# Designing a minibinder for a pseudouridine synthase

The target is a pseudouridine synthase from Lactobacillales, possibly a single domain of the protein.

Target sequence: MAQLERLQKRIAQAGVASRRKAEEMIVNGQVKVNGKIITKLGKKVSSDDIVYVDNKKINEESFEYYLLNKPAGYVSSNRSYPNQPSVIELIKTKTRIFSVGRLDQDTTGVLLLTNDGELTQKLTHPKHRIKRTYAAWVKGIVNEDELEQLTKPIRFDGEIYFPQAARILKVDQKRQESLIEITIAEGKNHEIKKILDFIGHPVIKLNRDMFDGITIGNLKKGQYRALSEQEVEKIKR

Starting binder sequence: SEYERIKREHDEAAAEYERVKRELAALMDRLAQAMSPGLSKRQRYRNAVDTPEFQELLARYEEAGERSYEAMLAYLAAQ

Modelled complex:
């Protein structure tokens, strides 16, 4: 059974205001509980109740947001095993964190990690149109018709895919390989590899260069940093 | 309750978004099937995308996605 506490105590414990200031906020109509404005100071809440102050949800946990330059060989799972290490072991924190979306074990590049479940749900919603840009080394030399196809909807294997943009970054004539940049707005399972395989250019090596406008900057493979306030504001919007 | 209304609207918007996506895929198949027999399968599908009918439904798909996202935000705020 959930423990009850006074609303002003909950607000103070979240670090929003002193207990006395929280009482003023309640009386002034700045506080909502489960979507309803509460102005009476006798209201008690449980851990199941959702409290907003000035339209911002409060909670007792400090949120952490990390940017990892994911190295190859790590899986995007909540558990790590000796022969299948997880990205979560690369972040030194006492907080239980998880990845925002996934990158395959052999895929490298931008990966966000956080304890913010609501943000994770927002960023992984199919319509959020979170743009992801990848650099892919592929077999063969990609031609202009194939590049154009990567900017239009593609129908195969019972699915419809919406690649947004593509361009050639490099061509290796000796190896008969191309480095292409491709942007998608969905995070379907293995989407980049499936699309490129479908057009006849299987992926050799894949790196995610950008996720929701967040790029790797100067981070080396395996390094991580906290997101800046501006980066957090950008991905929460 | 208001919460139950918000949750219902979220579920309905998500279902509508998926429904329009399926409609879009089916339209693409239909349009490609109606293209000239002399075109390759790939060319038929590429041409189907450029039709006004496909582009109109694609716009509705995007609108349904925006509604689904907004409904999700309202649902998260109500939790």
């Amino acid at each position: 059974m959930a423990q009850l506490e006074r609303l002003q105590k909950r607000i103070a414990q979240a670090g929003v205001a002193s207990r006395r200031k929280a009482e003023e906020m309640i009386v002034n109509g700045q506080v909502k509980v489960n979507g309803k404005i509460i102005t009476k100071l006798g209201k008690k809440v449980s851990s199941d109740d959702i409290v907003y102050v000035d339209n911002k949800k409060i909670n007792e946990e400090s949120f952490e947001y990390y940017l990892l330059n994911k190295p190859a060989g790590y899986v995007s799972s909540n558990r790590s095993y000796p022969n299948q290490p997880s990205v979560i072991e690369l972040i030194k924190t006492k907080t239980r964190i998880f990845s925002v979306g996934r990158l395959d074990q052999d895929t490298t590049g931008v990966l966000l990690l956080t304890n913010d479940g609501e943000l994770t749900q927002k960023l992984t919603h199919p319509k959020h149109r979170i743009k992801r840009t990848y650099a892919a080394w592929v077999k063969g030399i990609v031609n202009e018709d194939e590049l154009e196809q990567l900017t239009k909807p593609i129908r195969f294997d019972g699915e419809i895919y919406f690649p947004q943009a593509a361009r050639i970054l490099k061509v290796d004539q000796k190896r008969q390989e191309s480095l292409i940049e491709i942007t998608i707005a969905e995070g379907k399972n293995h989407e980049i590899k499936k699309i490129l395989d479908f057009i006849g250019h299987p992926v050799i090596k894949l790196n995610r260069d950008m996720f929701d406008g967040i790029t790797i900057g100067n981070l080396k493979k395996g390094q991580y940093r906290a997101l800046s306030e501006q980066e957090v504001e950008k991905i929460k919007r | 309750s208001e919460y139950e209304r918000i949750k219902r609207e979220h579920d309905e918007a998500a279902a509508e978004y998926e429904r329009v996506k399926r409609e879009l895929a089916a339209l693409m198949d239909r349009l490609a099937q109606a293209m000239s027999p002399g075109l390759s399968k790939r060319q038929r599908y590429r041409n189907a995308v450029d039709t006004p009918e496909f582009q109109e439904l694609l716009a509705r798909y995007e609108e349904a996605g925006e509604r689904s996202y907004e409904a999700m935000l309202a649902y998260l705020a109500a939790q």

Every structure and every effect on binding described here is a computed prediction, not a measurement.

## 1. R42S, Y45F, E62R, Y69E

With R42S, Y45F, E62R and Y69E, the binder ranks lower than the starting design, which remains the reference. In that reference, R42 rests on target Q149, Y45 on R155 and Y69 on H128, while E62 pairs with target K127. The mutant cannot be placed reliably. Reversing the charge beside K127 may hurt, but no mutation is tested alone.

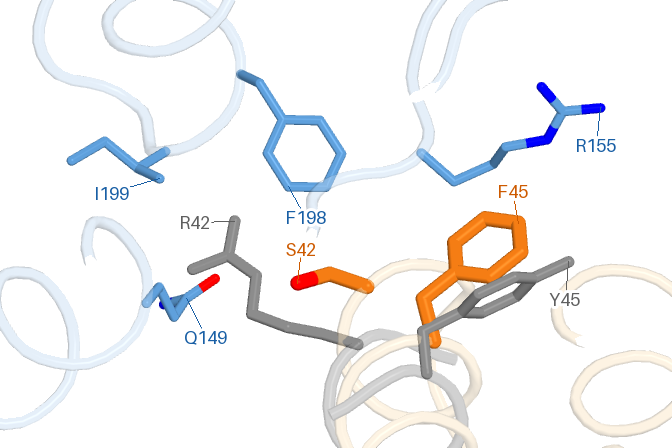
R42S and Y45F near target Q149, R155, F198 and I199, with old side chains gray, new ones orange and target residues blue. The close-ups each come from a single predicted structure, whose polar contacts are dashed; only those that persist from model to model count as bonds in the text.

## 2. L58V, A77I

Predicted affinity falls sharply with L58V and A77I, and the pair is dropped. L58, on the binder's third helix, lies against target F162, while A77 has no lasting contact. The shorter valine may fail to reach the ring, though the new binding mode is too uncertain to tell.

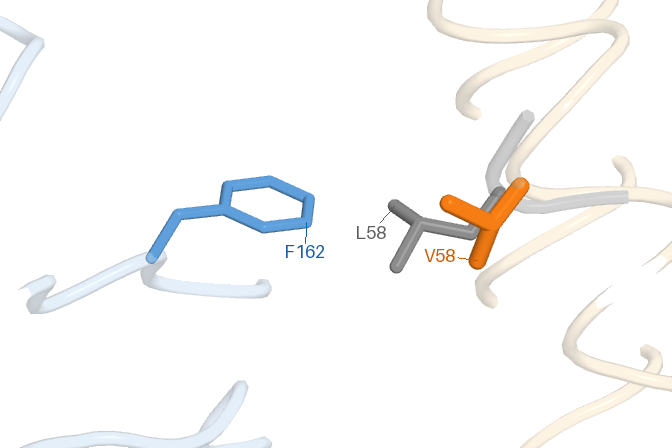
L58V beside target F162, overlaid on the reference pose.

## 3. D29N, D50E

The design carrying D29N and D50E is predicted to bind much worse and is discarded. Binder D29 and D50 form salt bridges with target R155 and K152, respectively. Asparagine removes the first charge and glutamate lengthens the second side chain. With no dependable model of the complex, either could be responsible.

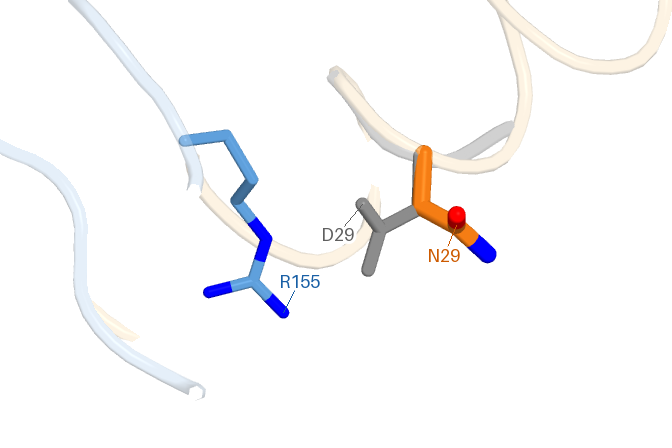
D29N beside target R155, overlaid on the reference pose.

## 4. R46Y, D50E, Y61Q, A78L

Combining R46Y, D50E, Y61Q and A78L ranks far lower, so the starting design stands. The mutations remove the charge that pairs R46 with target E148, lengthen the partner of target K152, and take away the ring that meets target F162. A78 has no regular partner. The mutant's placement is uncertain, and the causes cannot be separated.

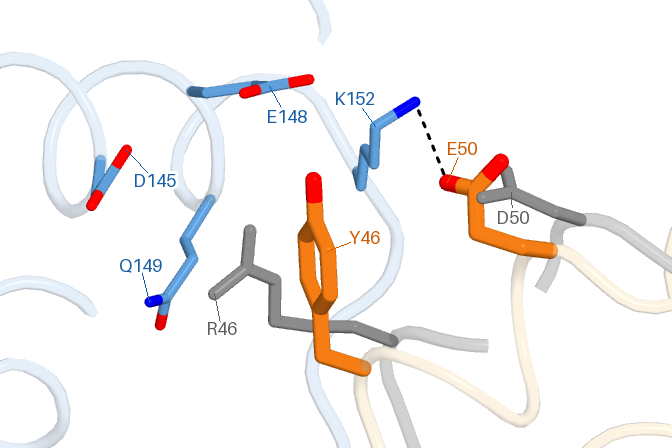
R46Y and D50E near target D145, E148, Q149 and K152.

## 5. A13K, Y69N

With A13K and Y69N, predicted affinity rises, and this design becomes the reference. Position 13 makes no stable contact before or after. N69 keeps the tyrosine's hydrogen bond and contact with target H128, so a large ring seems unnecessary there. Binder M72 and L73 now reach H128 too, and L58 meets target P153, although some packing on target R155 and K122 is lost. Neither mutation can take sole credit.

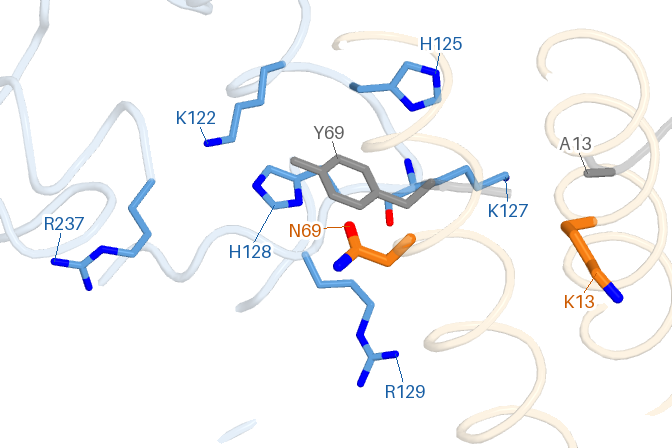
Y69N and A13K, with target K122, H125, K127, H128, R129 and R237.

## 6. Y45Q

Y45Q alone ranks far higher and is carried forward. On the binder's second helix, tyrosine simply leans on target R155. Glutamine keeps that contact, adds a hydrogen bond to the R155 backbone and touches target F198. Binder A25 and D29 also regain their packing on R155. The slim, flexible amide probably reaches a backbone group that the rigid ring cannot, while letting its neighbours settle closer.

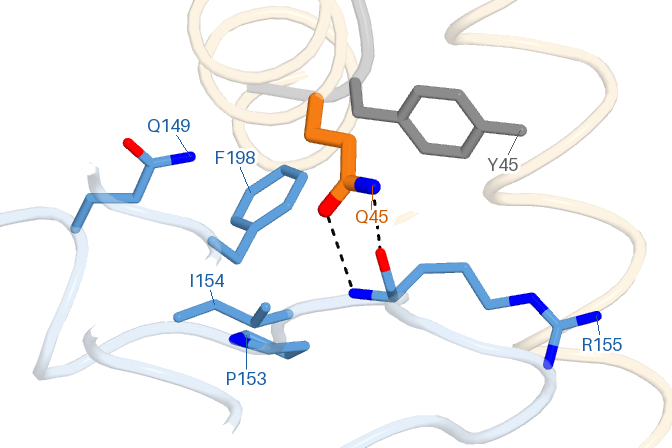
Y45Q among target Q149, P153, I154, R155 and F198.

## 7. E18L, V49L

Adding E18L and V49L makes predicted affinity fall steeply, and neither is kept. Leucine at 18 gives up the glutamate's salt bridge to target K127. L49 touches target K152 and P153 just as valine does, but contacts nearby rearrange: binder M28 leaves P153, and R42 loses its salt bridge to target D145. The larger side chain may be crowding this patch.

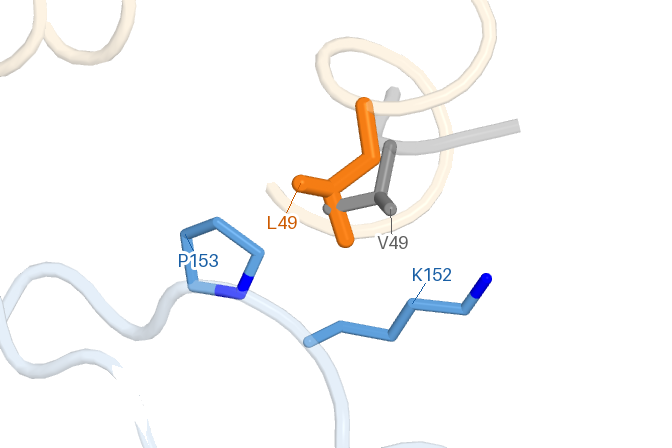
V49L against target K152 and P153.

## 8. E18L

On its own, E18L is predicted to bind worse, leaving design 6 as the reference. Leucine replaces neither the charge pairing nor the packing that E18 has with target K127, which likely explains the loss. The drop is smaller than in design 7, suggesting that V49L carries a cost of its own.

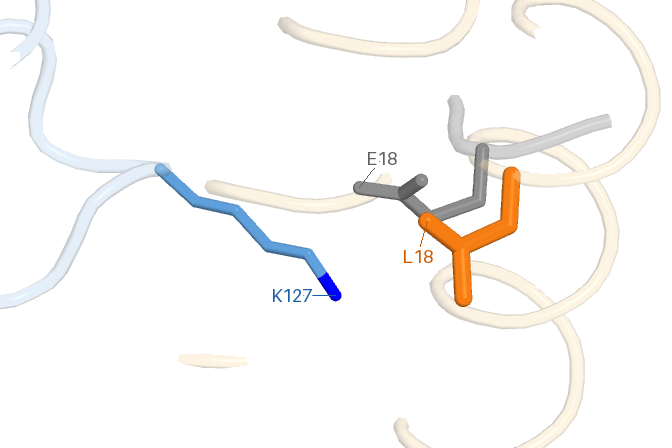
E18L beside target K127.

## 9. R42K, F54W, E62R, L73F

R42K, F54W, E62R and L73F together rank much lower and are set aside. In the reference, R42 pairs with target D145, hydrogen-bonds to Q149 and lies against E146, F198 and I199. Binder F54 rests on target P153, while E62 and L73 only graze the surface. Tryptophan could be too bulky for the P153 patch, but no trustworthy pose emerges to check this.

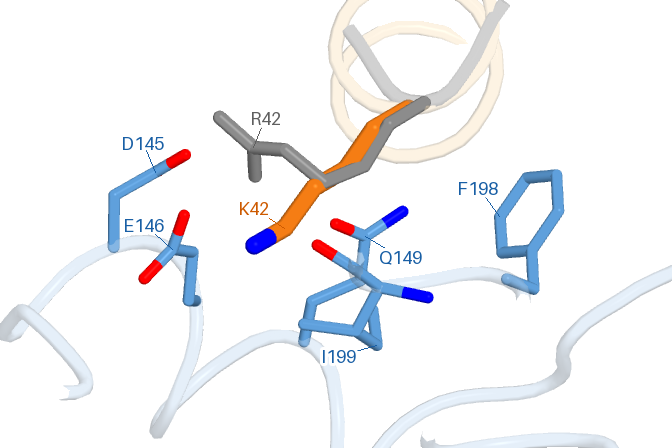
R42K near target D145, E146, Q149, F198 and I199, overlaid on the reference pose.

## 10. M28L, R42S, D50K, N69M

The set M28L, R42S, D50K and N69M is predicted to bind better and becomes the new reference. L28 keeps methionine's hold on target P153 and R155. S42 loses the salt bridge to target D145 but retains a backbone hydrogen bond to Q149 and contact with F198. K50 gives up the pairing with target K152 and only brushes E148. M69 trades a hydrogen bond to target H128 for packing on R129.

The binder also shifts: its Y17 and G65 engage target R129, and E18 leaves K127. The new seating may make up for the lost salt bridges, though no single mutation can be credited.

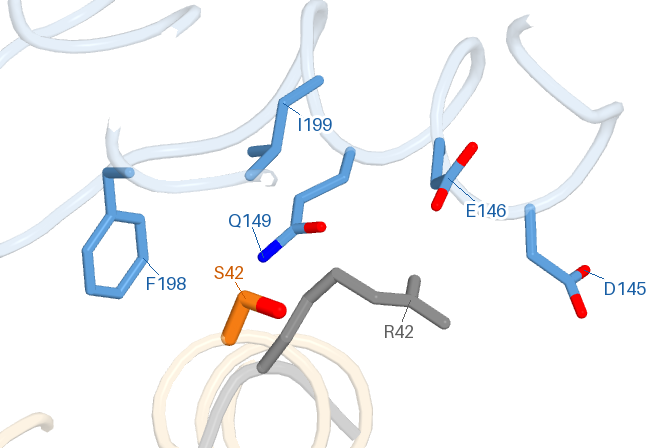
R42S near target D145, E146, Q149, F198 and I199.

## 11. Y17K, V49L, G65L, A78G

A large fall in predicted affinity follows Y17K, V49L, G65L and A78G, so the reference holds. K17 loses the tyrosine's contact with target R129 and brings a like charge. L65 touches R129 but lacks the glycine's backbone hydrogen bond, and G78 loses the backbone bond to target R6. L49 still meets target K152, with no new partner for its extra bulk. Several losses may add up.

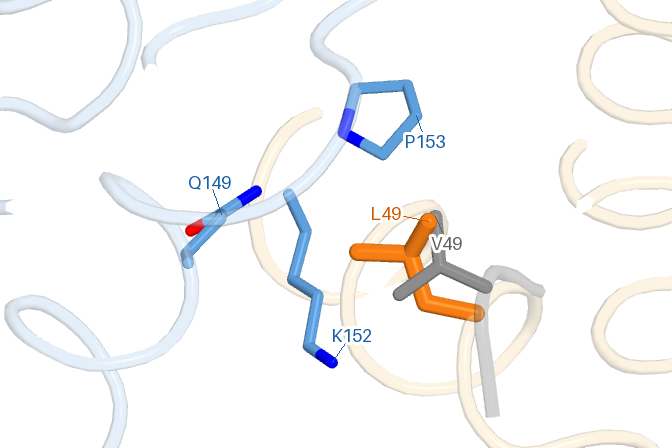
V49L near target Q149, K152 and P153.

## 12. Y3I

Y3I leaves predicted affinity about level and is not adopted. Near the binder's N-terminus, Y3 lies on target R6 and L41 and hydrogen-bonds to Q8, whereas isoleucine only skims R6. Either those contacts are worth little, or a new one between binder M69 and target H128 offsets them.

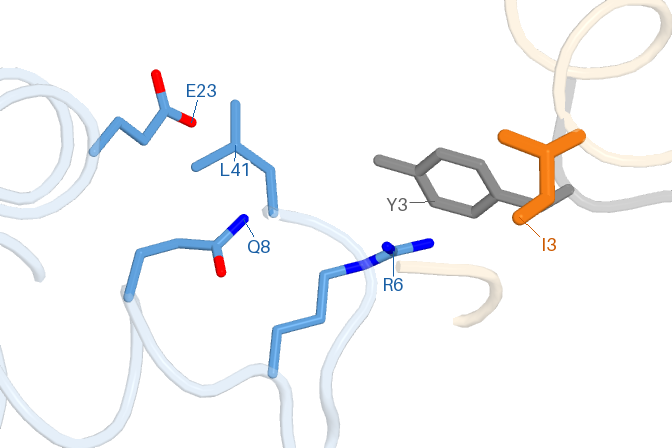
Y3I near target R6, Q8, E23 and L41.

## 13. K41Q, Y75D

With K41Q and Y75D, the design ranks about the same, and the reference is unchanged. Glutamine lies against target F198 as lysine does, suggesting that this contact needs no charge. D75 loses the hydrogen bond to target E23, and binder Y3 and A78 let go of target R6. This edge of the interface again appears forgiving.

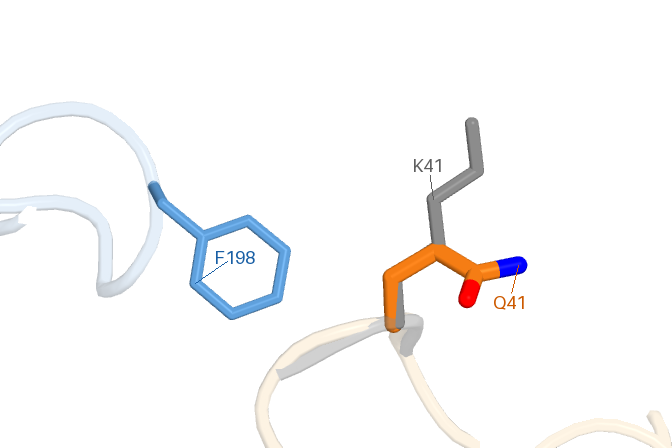
K41Q against target F198.

## 14. Y17S, K41R, V49A, F54Y

Y17S, K41R, V49A and F54Y give a design that is predicted to bind far worse and is not retained. Serine and alanine shrink the side chains that meet target R129 and K152. Tyrosine adds a hydroxyl near nonpolar target P153, and arginine enlarges the group beside target F198. Poorer packing is plausible, but the complex is not modelled with confidence.

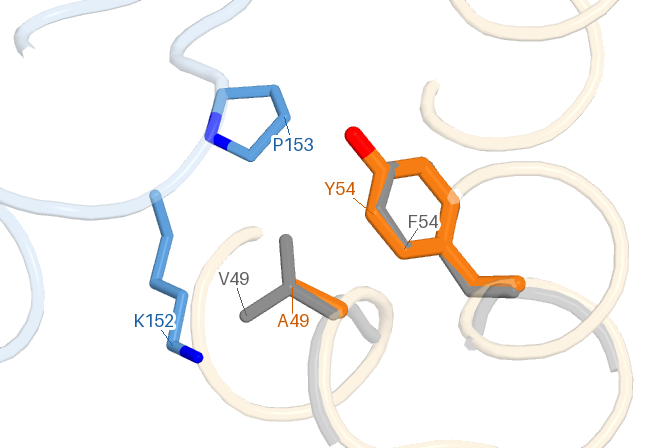
V49A and F54Y near target K152 and P153, overlaid on the reference pose.

## 15. E66W, Q79E

The pair E66W and Q79E ranks far lower and is rejected. E66 only just reaches target R129, and the terminal Q79 rests on target R19. A glutamate might be expected to suit that arginine, and tryptophan may crowd R129, but the mutant has no reliable placement. The old contacts do not explain so large a drop.

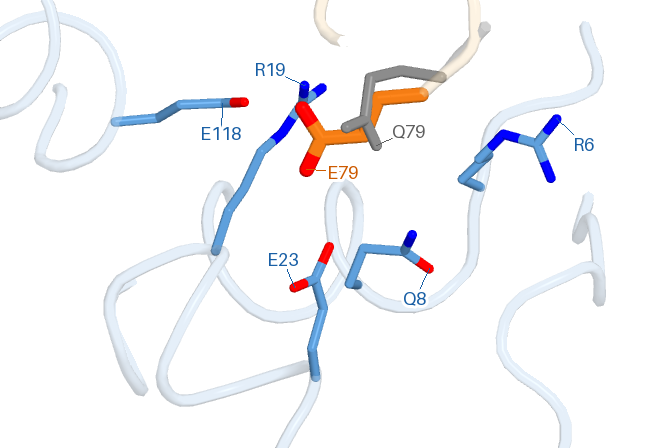
Q79E near target R6, Q8, R19, E23 and E118, overlaid on the reference pose.

## 16. L24G, D29E, R46N, G65Q

Predicted affinity falls heavily with L24G, D29E, R46N and G65Q, and design 10 stays the reference. Glycine removes the side chain covering target F162 and tends to weaken a helix. The other mutations lengthen the partner of target R155, shorten the residue reaching D145 and Q149, and add bulk beside R129. Without a credible pose, their effects cannot be told apart.

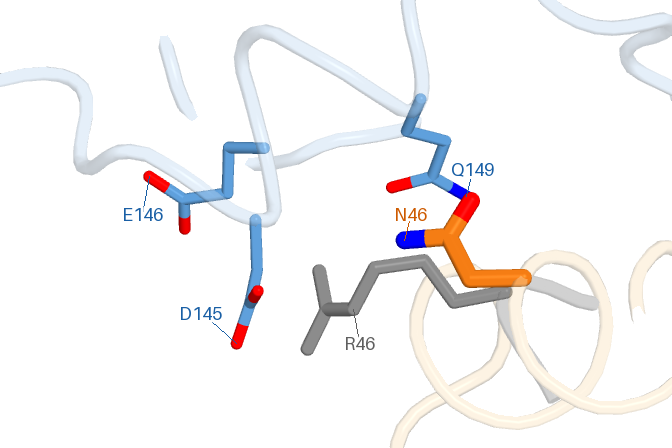
R46N near target D145, E146 and Q149, overlaid on the reference pose.

## 17. Y61F

Y61F is predicted to bind about as well as the reference and does not replace it. Both rings sit against target F162, so the hydroxyl appears dispensable. Binder K21 moves away from the like-charged target K188, with no evident benefit.

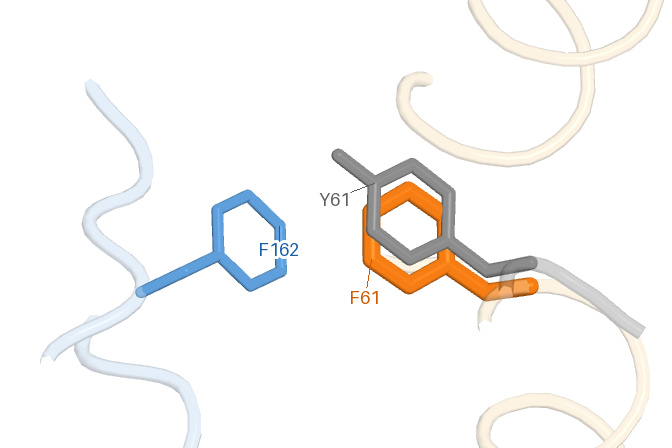
Y61F against target F162.

## 18. L28K, M72E

Introducing L28K and M72E ranks much lower, and neither is kept. L28 lies on target P153 and R155, and M72 on target K127 and H128. Both nonpolar side chains become charged, and the binder no longer docks convincingly. Lysine may be repelled by R155, though its effect is not isolated.

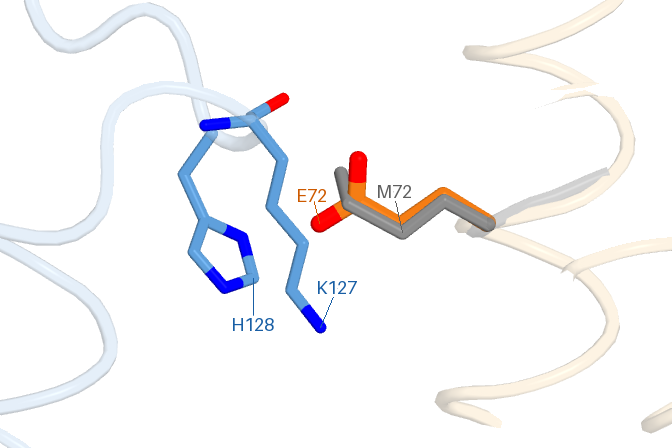
M72E near target K127 and H128, overlaid on the reference pose.

## What the predictions favor

The best overall is design 10, which ranks far higher than the start and has a confidently modelled interface. It carries A13K, M28L, R42S, Y45Q, D50K and Y69M.

Final binder sequence: SEYERIKREHDEKAAEYERVKRELAALLDRLAQAMSPGLSKSQRQRNAVKTPEFQELLARYEEAGERSMEAMLAYLAAQ

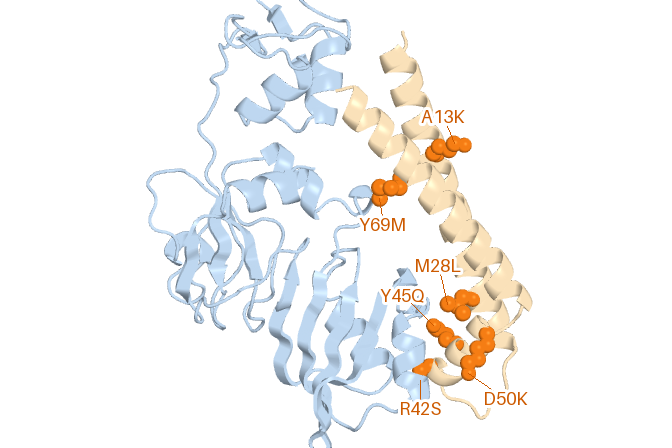
The final complex, with the target pale blue, the binder pale orange and side chains that differ from the start as orange spheres.

The predictions favor nonpolar cover for target P153 and F162, supplied by binder L24, L28, F54, L58 and an aromatic ring at 61, with a compact valine at 49 against target K152. The best-supported single choice is glutamine at 45, bonded to the backbone of target R155. Nearby, the final binder pairs D29 with R155 and reaches target Q149 through S42 and R46.

At target K127, H128 and R129, the favored design uses Y17, M69 and M72 for packing and G65 for a backbone hydrogen bond. Binder positions 3, 41 and 75 appear more tolerant.

The predictions argue against leucine at 49, and against removing the acid at 18 while it pairs with target K127. Shrinking the nonpolar core, putting charges into it or losing the ring at 17 also looks risky, although that evidence comes from combined mutations.